Side-chain swaps in a nanobody against a universal stress protein

The target was a universal stress protein from Actinomycetes: MTVVVAQLSTPEGREALSTAAAEAVRRHVDLAVVVADTQDPSDADADGLDEVTARVADGGTTLVRHPATGDLAEDLVAVAESTGAELIVIGLRRRSPVGKLILGTNAQRILLDAPCPVLAVKPERP

The starting nanobody, numbered sequentially along its chain, was: QVQLVETGGGLVQPGGSLKLSCAASGSISKDFVLGWYRQAPGKQRELVATMFRHVLLDSEDSVKGRFTISRDNAKNTVYLQMNSLKPEDTAVYYCNAHRLGSGGEDYWGQGTQVTVSS

Structure prediction before any mutation:
């Protein structure tokens, strides 16, 4: 059983990763991370996961990396299915000019297709 | 296809509570994002809370812990429970239903006035 999240370099992506790590520790399950933006798979230090890995390890759980295949929504759903995920965490960033929430294509597909509950978070205001 | 009608607004003292209802005519499937928005005089409309199925998607920071969005699928109705009301919550409250996926259908109610005044 896992909590699943994507590694993204956006503010909402960082918020989702931090929240997912806290949830995995609280639930005593592994953190499954889809590494969406890696240019060199052999450079584990470059993905920015060292701090989160240490944090979940200090909490008694493990971060497990899963490679991206180019379709983030499909990747997250597939990892959630294969690992028996309890939760998927996603980040939200957009509102319309009139304050209405606009969901990107990946967020919509994840919400529609997720095999488990989805927790949506947004970054702290800058 | 879908008409939304808000009820439950009114005048309330600070610290009071109201529960808004949004009745839908027509089917709201499980694929709709449901939400409440508000517009105070002279201001732009702002998001209050949105949900998808049973998941809170977004909520305005100033209402967190005070307002709760919910739904009753059997009654085809969306609710907003508003507690610890403040004068700055005074606004017209609008219900919104937005279908995810292809087409992106988007429906708005006519609004209900909430006034918080001592």
């Amino acid at each position: 059983m896992t909590v699943v999240v994507a590694q993204l370099s956006t503010p909402e992506g960082r918020e989702a990763l931090s929240t997912a790590a806290a949830e995995a520790v609280r639930r005593h399950v592994d953190l499954a991370v889809v590494v969406a933006d890696t240019q060199d798979p052999s450079d584990a230090d470059a993905d920015g996961l060292d701090e989160v890995t240490a944090r979940v390890a200090d909490g008694g759980t493990t971060l497990v990396r899963h490679p991206a295949t180019g379709d983030l929504a499909e990747d997250l759903v597939a990892v959630a299915e294969s690992t028996g995920a309890e939760l998927i965490v996603i980040g939200l960033r957009r509102r319309s000019p009139v304050g209405k929430l606009i969901l990107g294509t990946n967020a919509q597909r994840i919400l529609l297709d997720a095999p488990c509950p989805v927790l949506a978070v947004k970054p702290e205001r800058p | 296809q879908v008409q939304l009608v808000e009820t439950g607004g009114g005048l309330v003292q600070p610290g009071g509570s109201l529960k808004l209802s949004c009745a839908a005519s027509g089917s709201i499937s499980k694929d709709f994002v449901l939400g409440w928005y508000r517009q105070a005089p002279g201001k732009q409309r702002e998001l209050v809370a949105t949900m998808f199925r049973h998941v809170l998607l977004d909520s305005e920071d100033s209402v967190k812990g005070r307002f709760t969005i919910s739904r009753d699928n059997a009654k085809n109705t969306v609710y907003l429970q508003m507690n610890s009301l403040k004068p700055e919550d005074t606004a017209v409250y609008y219900c919104n239903a937005h279908r995810l996926g292809s087409g992106g259908e988007d429906y708005w109610g006519q609004g209900t006035q909430v006034t918080v005044s001592s």

Nothing was measured at the bench; all structures and effects on binding were computed.

The first variant swapped G to S at position 101, in the binder's CDR3. Its predicted affinity was lower than that of the starting design, which remained the template, the best design so far. The backbone of G101 had hydrogen-bonded to target Q108, and with serine no reliable binding pose emerged. Glycine allows backbone angles that other residues resist, and this bond may have depended on them.

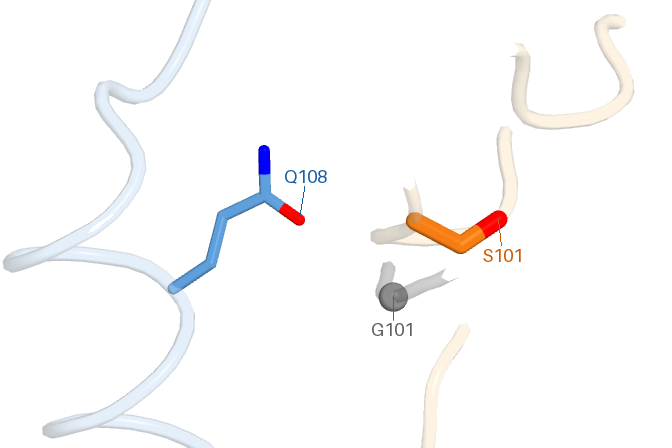
G to S at binder position 101 near target Q108, with the old side chain gray, the new one orange and the target blue. In every panel, a dashed line is a polar contact in that particular model; the discussion ignores those that don't recur across predictions.

The next swap was G to S at position 104, also in CDR3. All told, this variant was predicted to bind more weakly. G104 had made no stable contact with the target, yet the variant could not be placed with confidence. Contacts did not explain the loss, though loop shape might.

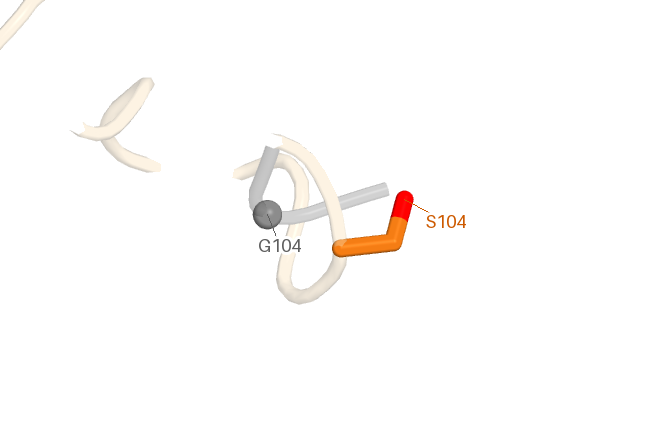
G to S at binder position 104.

After L to I at position 100 in CDR3, modelled binding was reduced. Binder L100 had nestled against target L103 and the helix residues Q108, L111 and L112. Isoleucine is just as hydrophobic but branches closer to the backbone, and it left the pose uncertain, suggesting that shape mattered on this leucine-rich patch.

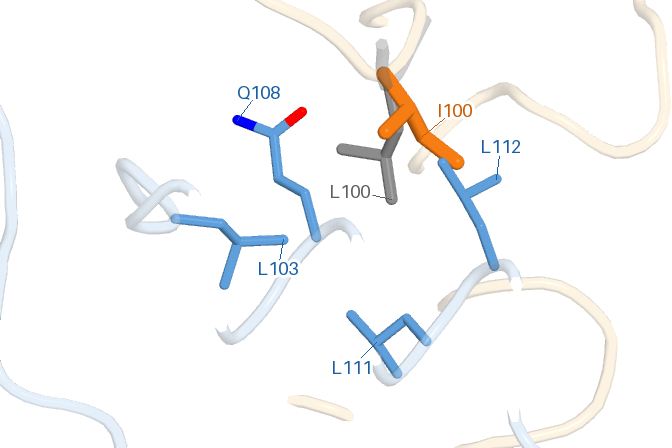
L to I at binder position 100, with target L103, Q108, L111 and L112.

Swapping N to T at position 96, at the base of CDR3, brought a predicted loss in binding. N96 had only grazed target K100, and the threonine variant had no dependable pose. So faint a contact offered little explanation.

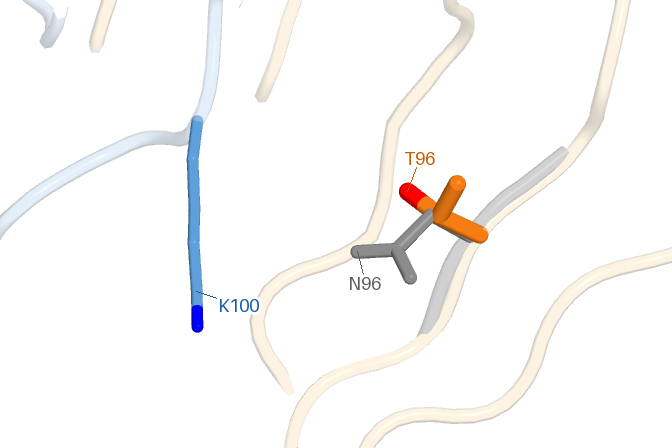
N to T at binder position 96, with target K100.

With V to T at position 55 in CDR2, computed affinity seemed about the same, and the template was kept. V55 had rested on target V118. Threonine, similar in shape but more polar, only brushed target P117 and V118, while binder L47 lost its packing against target L101. Neither change appeared to matter much here.

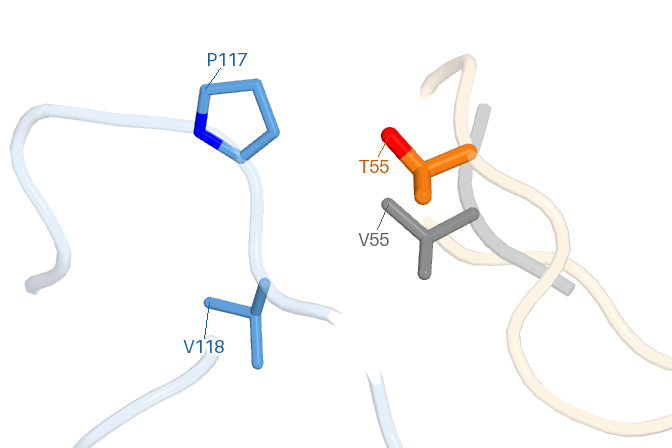
V to T at binder position 55, with target P117 and V118.

On balance, the variant with R to K at position 53 in CDR2 was expected to bind more weakly. R53 had lightly touched target L111 and L112. Lysine preserved the positive charge but gave no convincing pose, so charge alone was apparently not enough.

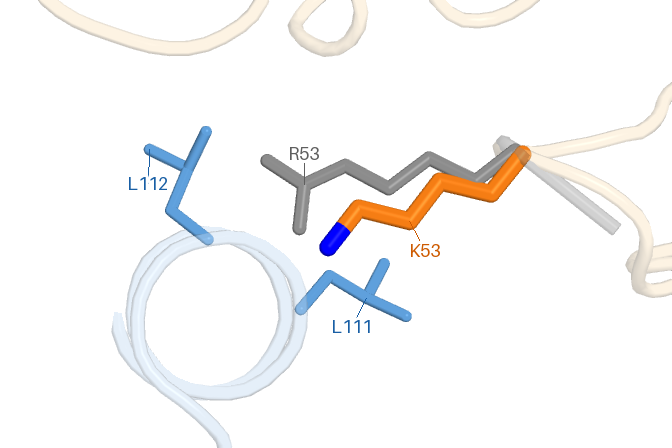
R to K at binder position 53, with target L111 and L112.

Predicted binding after H to M at position 98 in CDR3 was greatly improved, and this variant became the template. Histidine had leaned on target K100, whereas methionine lay lightly against target L101 and L103. Elsewhere, binder T50 gained packing against target L101, and binder R53 formed a hydrogen bond to the backbone of target L112. Binder L57 lost its contact with target L101, as did binder L100 with target L103. A flexible, nonpolar side chain plausibly suited the leucines of this target loop, but its own contacts were so light that the gain may have come from the wider resettling.

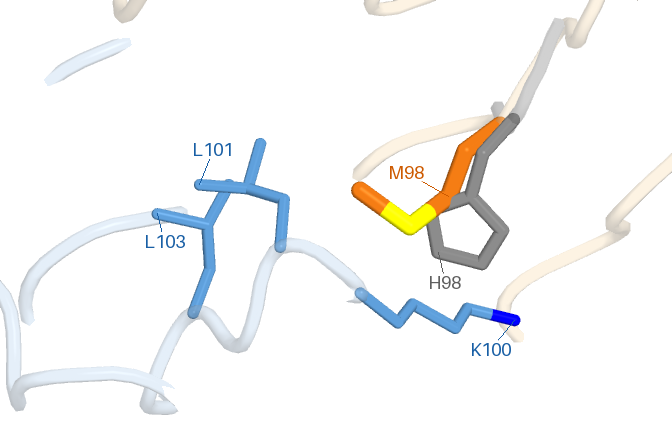
H to M at binder position 98, with target K100, L101 and L103.

On the M98 template, S to I at position 59 in CDR2 led to a loss in modelled binding. Serine had skimmed target K122, and the isoleucine's backbone hydrogen-bonded to that residue. The contacts did not account for the result, a reminder that an added hydrogen bond need not improve a design.

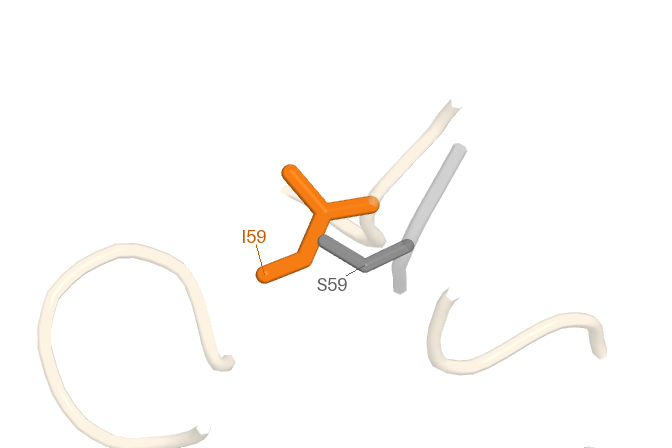
S to I at binder position 59.

G to S at position 101 was then tried on this template, and predicted affinity was far lower. Glycine's backbone had again bonded to target Q108, and serine again left no trustworthy pose. The apparent need for glycine had survived the change at binder position 98.

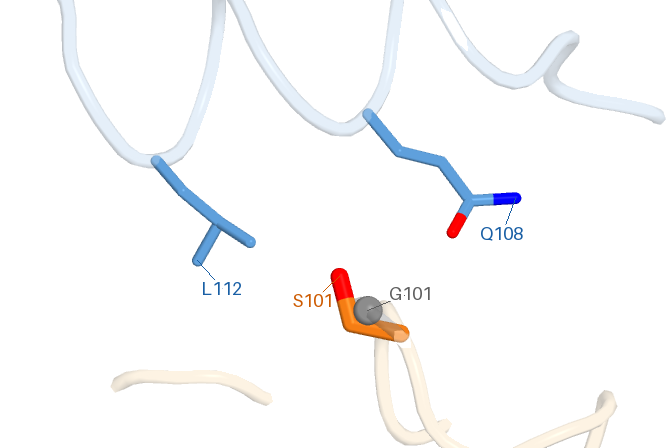
G to S at binder position 101, with target Q108 and L112.

Overall, the variant with L to G at position 100 was computed to bind much more weakly. The leucine had covered target Q108, L111 and L112, and without it the binder found no clear placement. Glycine probably both left the helix surface bare and loosened CDR3.

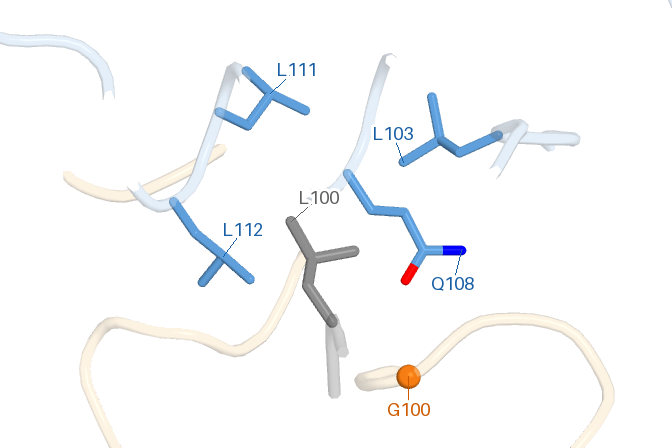
L to G at binder position 100, with target L103, Q108, L111 and L112.

After M to E at position 98, expected binding was sharply reduced. Methionine's light contacts with target L101 and L103 gave way to an unresolved pose. Although target K100 was a possible salt-bridge partner, the cost of stripping water from a carboxylate beside leucines may have outweighed any attraction.

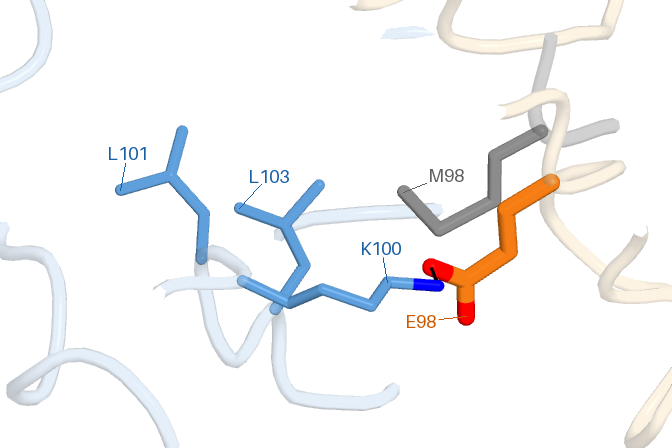
M to E at binder position 98, with target K100, L101 and L103.

Combining R to K at position 53 with L to G at position 100 produced a large predicted loss. In the template, R53 had bonded to the backbone of target L112 and binder L100 had packed against the same helix; the variant had no reliable pose. Each swap had already fared poorly alone, and pairing them rescued neither.

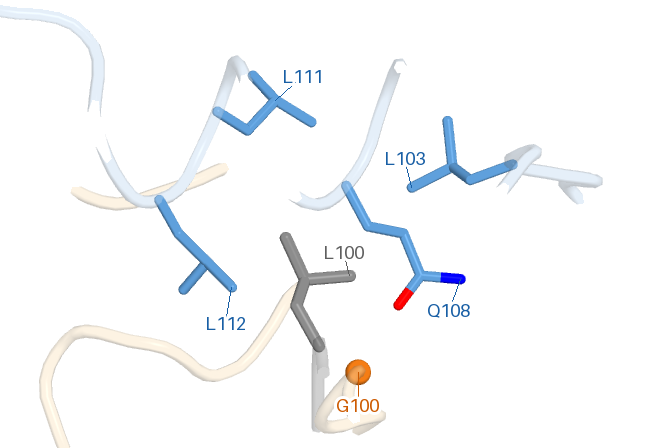
L to G at binder position 100, with target L103, Q108, L111 and L112.

Another variant paired D to V at position 31, in CDR1, with L to R at position 100. Its modelled affinity was far below the template's. Both original residues had pressed against target L112, and the new pair could not be confidently positioned. A charged arginine on the hydrophobic helix face was a likely cause, but the effects of the swaps could not be separated.

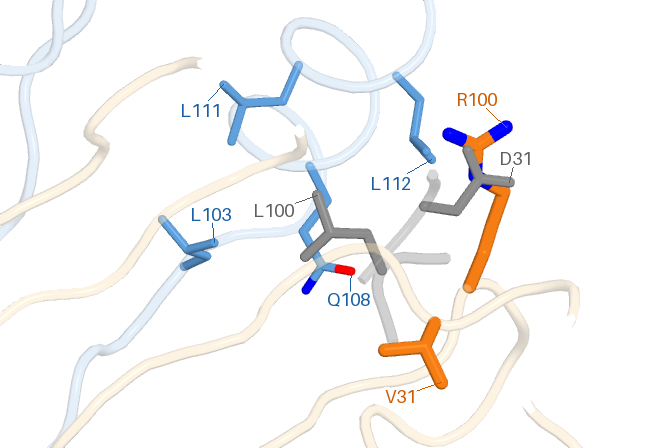
D to V at binder position 31 and L to R at 100, with target L103, Q108, L111 and L112.

All told, R to N at position 53 was predicted to weaken binding greatly. Arginine had hydrogen-bonded to the backbone of target L112, while asparagine yielded no settled pose. Asparagine can also donate hydrogen bonds, but it was probably too short to reach.

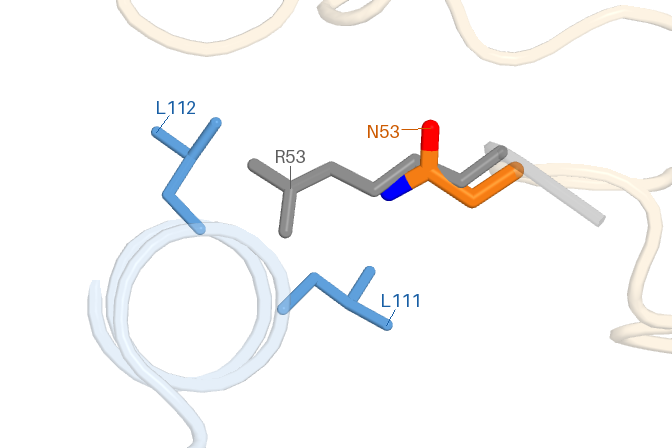
R to N at binder position 53, with target L111 and L112.

Computed binding after D to P at position 106 in CDR3 was reduced. Aspartate had formed a salt bridge with target K100, whereas proline made no lasting contact, and binder Y37 lost its hydrogen bond to the backbone of target L101. Binder R53 gained a bond to the backbone of target L111, and binder L57 and D58 gained packing against target L101 and R95, respectively. These additions apparently did not make up for the looser hold on the target's K100 loop.

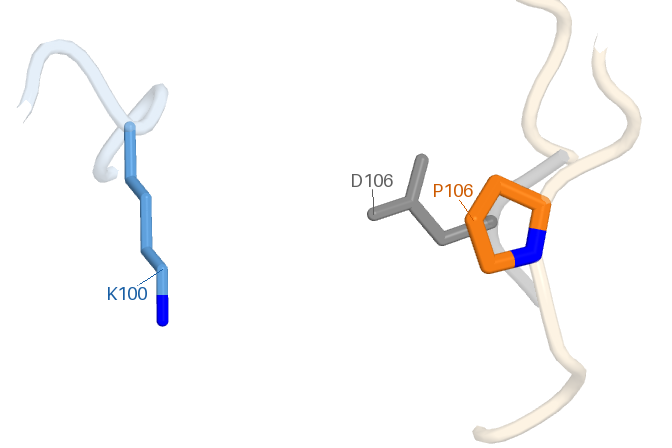
D to P at binder position 106, with target K100.

Together, H to G at position 54 in CDR2 and S to P at position 102 in CDR3 gave a predicted gain in binding, and both joined M98 in the template. Neither position held a steady contact with the target before or after, so contacts did not explain it. Glycine may have eased a turn, or proline may have stiffened CDR3, but neither swap was tested alone.

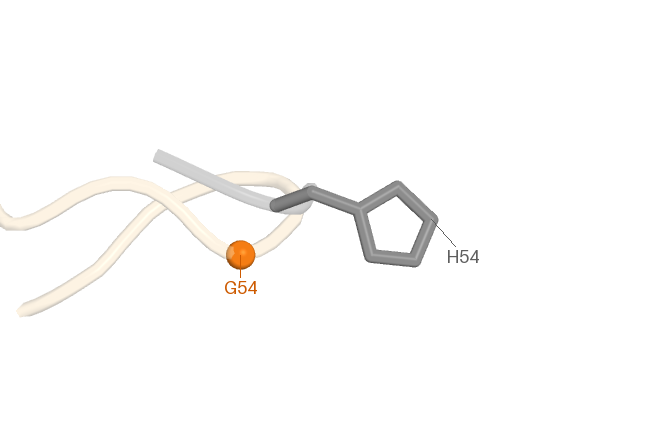
H to G at binder position 54.

With R to L at position 53, expected affinity fell far below that of the new template. Here R53 had only skimmed target L111 and L112, yet leucine left the pose undetermined despite those hydrophobic neighbours. Taken with lysine and asparagine, this suggested that the site needed arginine's combination of reach and hydrogen-bonding guanidinium group.

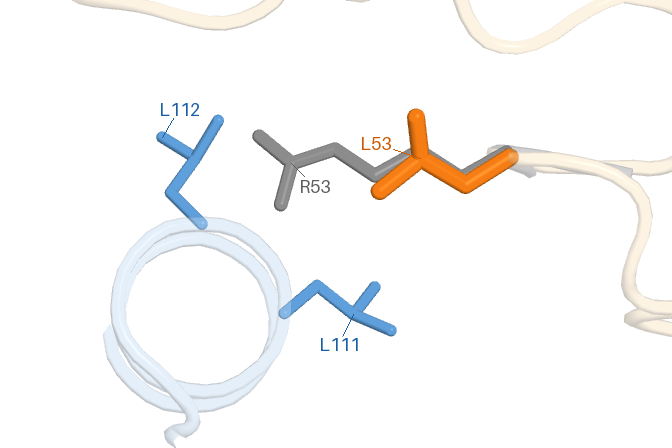
R to L at binder position 53, with target L111 and L112.

V to T at position 55 was tried again, now alongside G54, M98 and P102. This variant was predicted to bind more strongly and became the template. Valine had made no stable contact in this setting, whereas threonine packed against target P117. Binder L57 gained packing against target V118 and a backbone-to-backbone hydrogen bond with target A120, while binder D58 lost contact with target L92. CDR2 seemed to have lined up along the target's strand, perhaps helped by the neighbouring glycine. A swap that had been neutral in one background thus paid off in another.

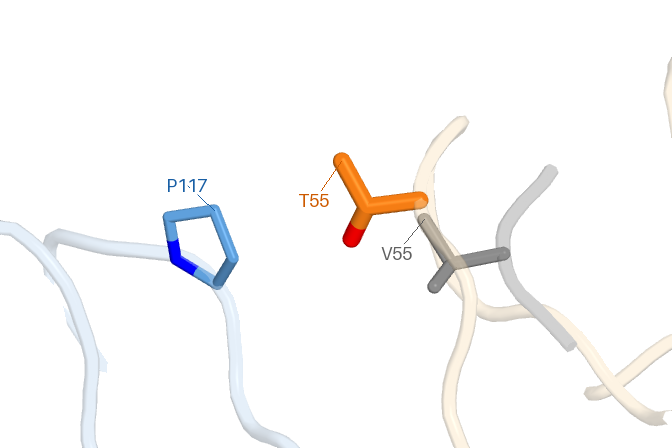
V to T at binder position 55, with target P117.

That variant was the best overall, with a confidently modelled interface and far better predicted binding than the start. It carried H to G at position 54, V to T at 55, H to M at 98 and S to P at 102: QVQLVETGGGLVQPGGSLKLSCAASGSISKDFVLGWYRQAPGKQRELVATMFRGTLLDSEDSVKGRFTISRDNAKNTVYLQMNSLKPEDTAVYYCNAMRLGPGGEDYWGQGTQVTVSS

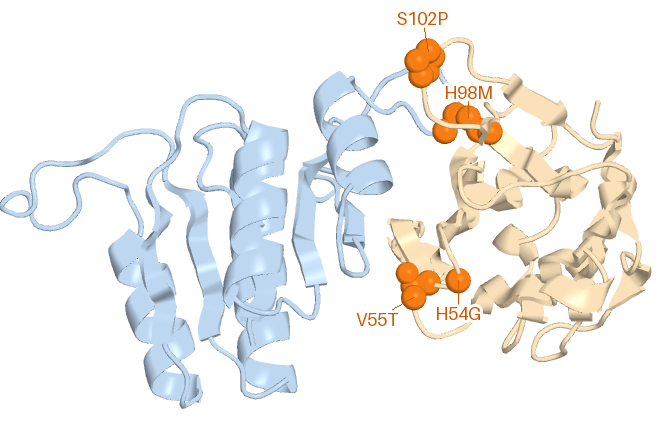
The final complex, with the target pale blue, the binder pale orange and the side chains that differ from the start as orange spheres.

On the target's helix, the predictions favored leucine at binder position 100 against Q108, L111 and L112, glycine at 101 for the backbone bond to target Q108, and arginine at 53 to reach the backbone of target L112. Binder D31 and F52 completed that patch. At the target's loop, they favored methionine at binder position 98, which joined binder L47 and T50 around target L101, and aspartate at 106 to pair with target K100, flanked by the binder's aromatic Y37 and W108. Along the target's strand, they favored threonine at binder position 55 once G54, M98 and P102 were present, with binder L57 bonded to target A120 and binder D58 salt-bridged to target K122.

In the binder, the predictions argued against a negative charge at 98, serine for the glycines at 101 and 104, proline at 106, threonine at 96 and isoleucine at 59. They also disfavored every replacement tried for R53 and L100, even ones as similar as lysine and isoleucine.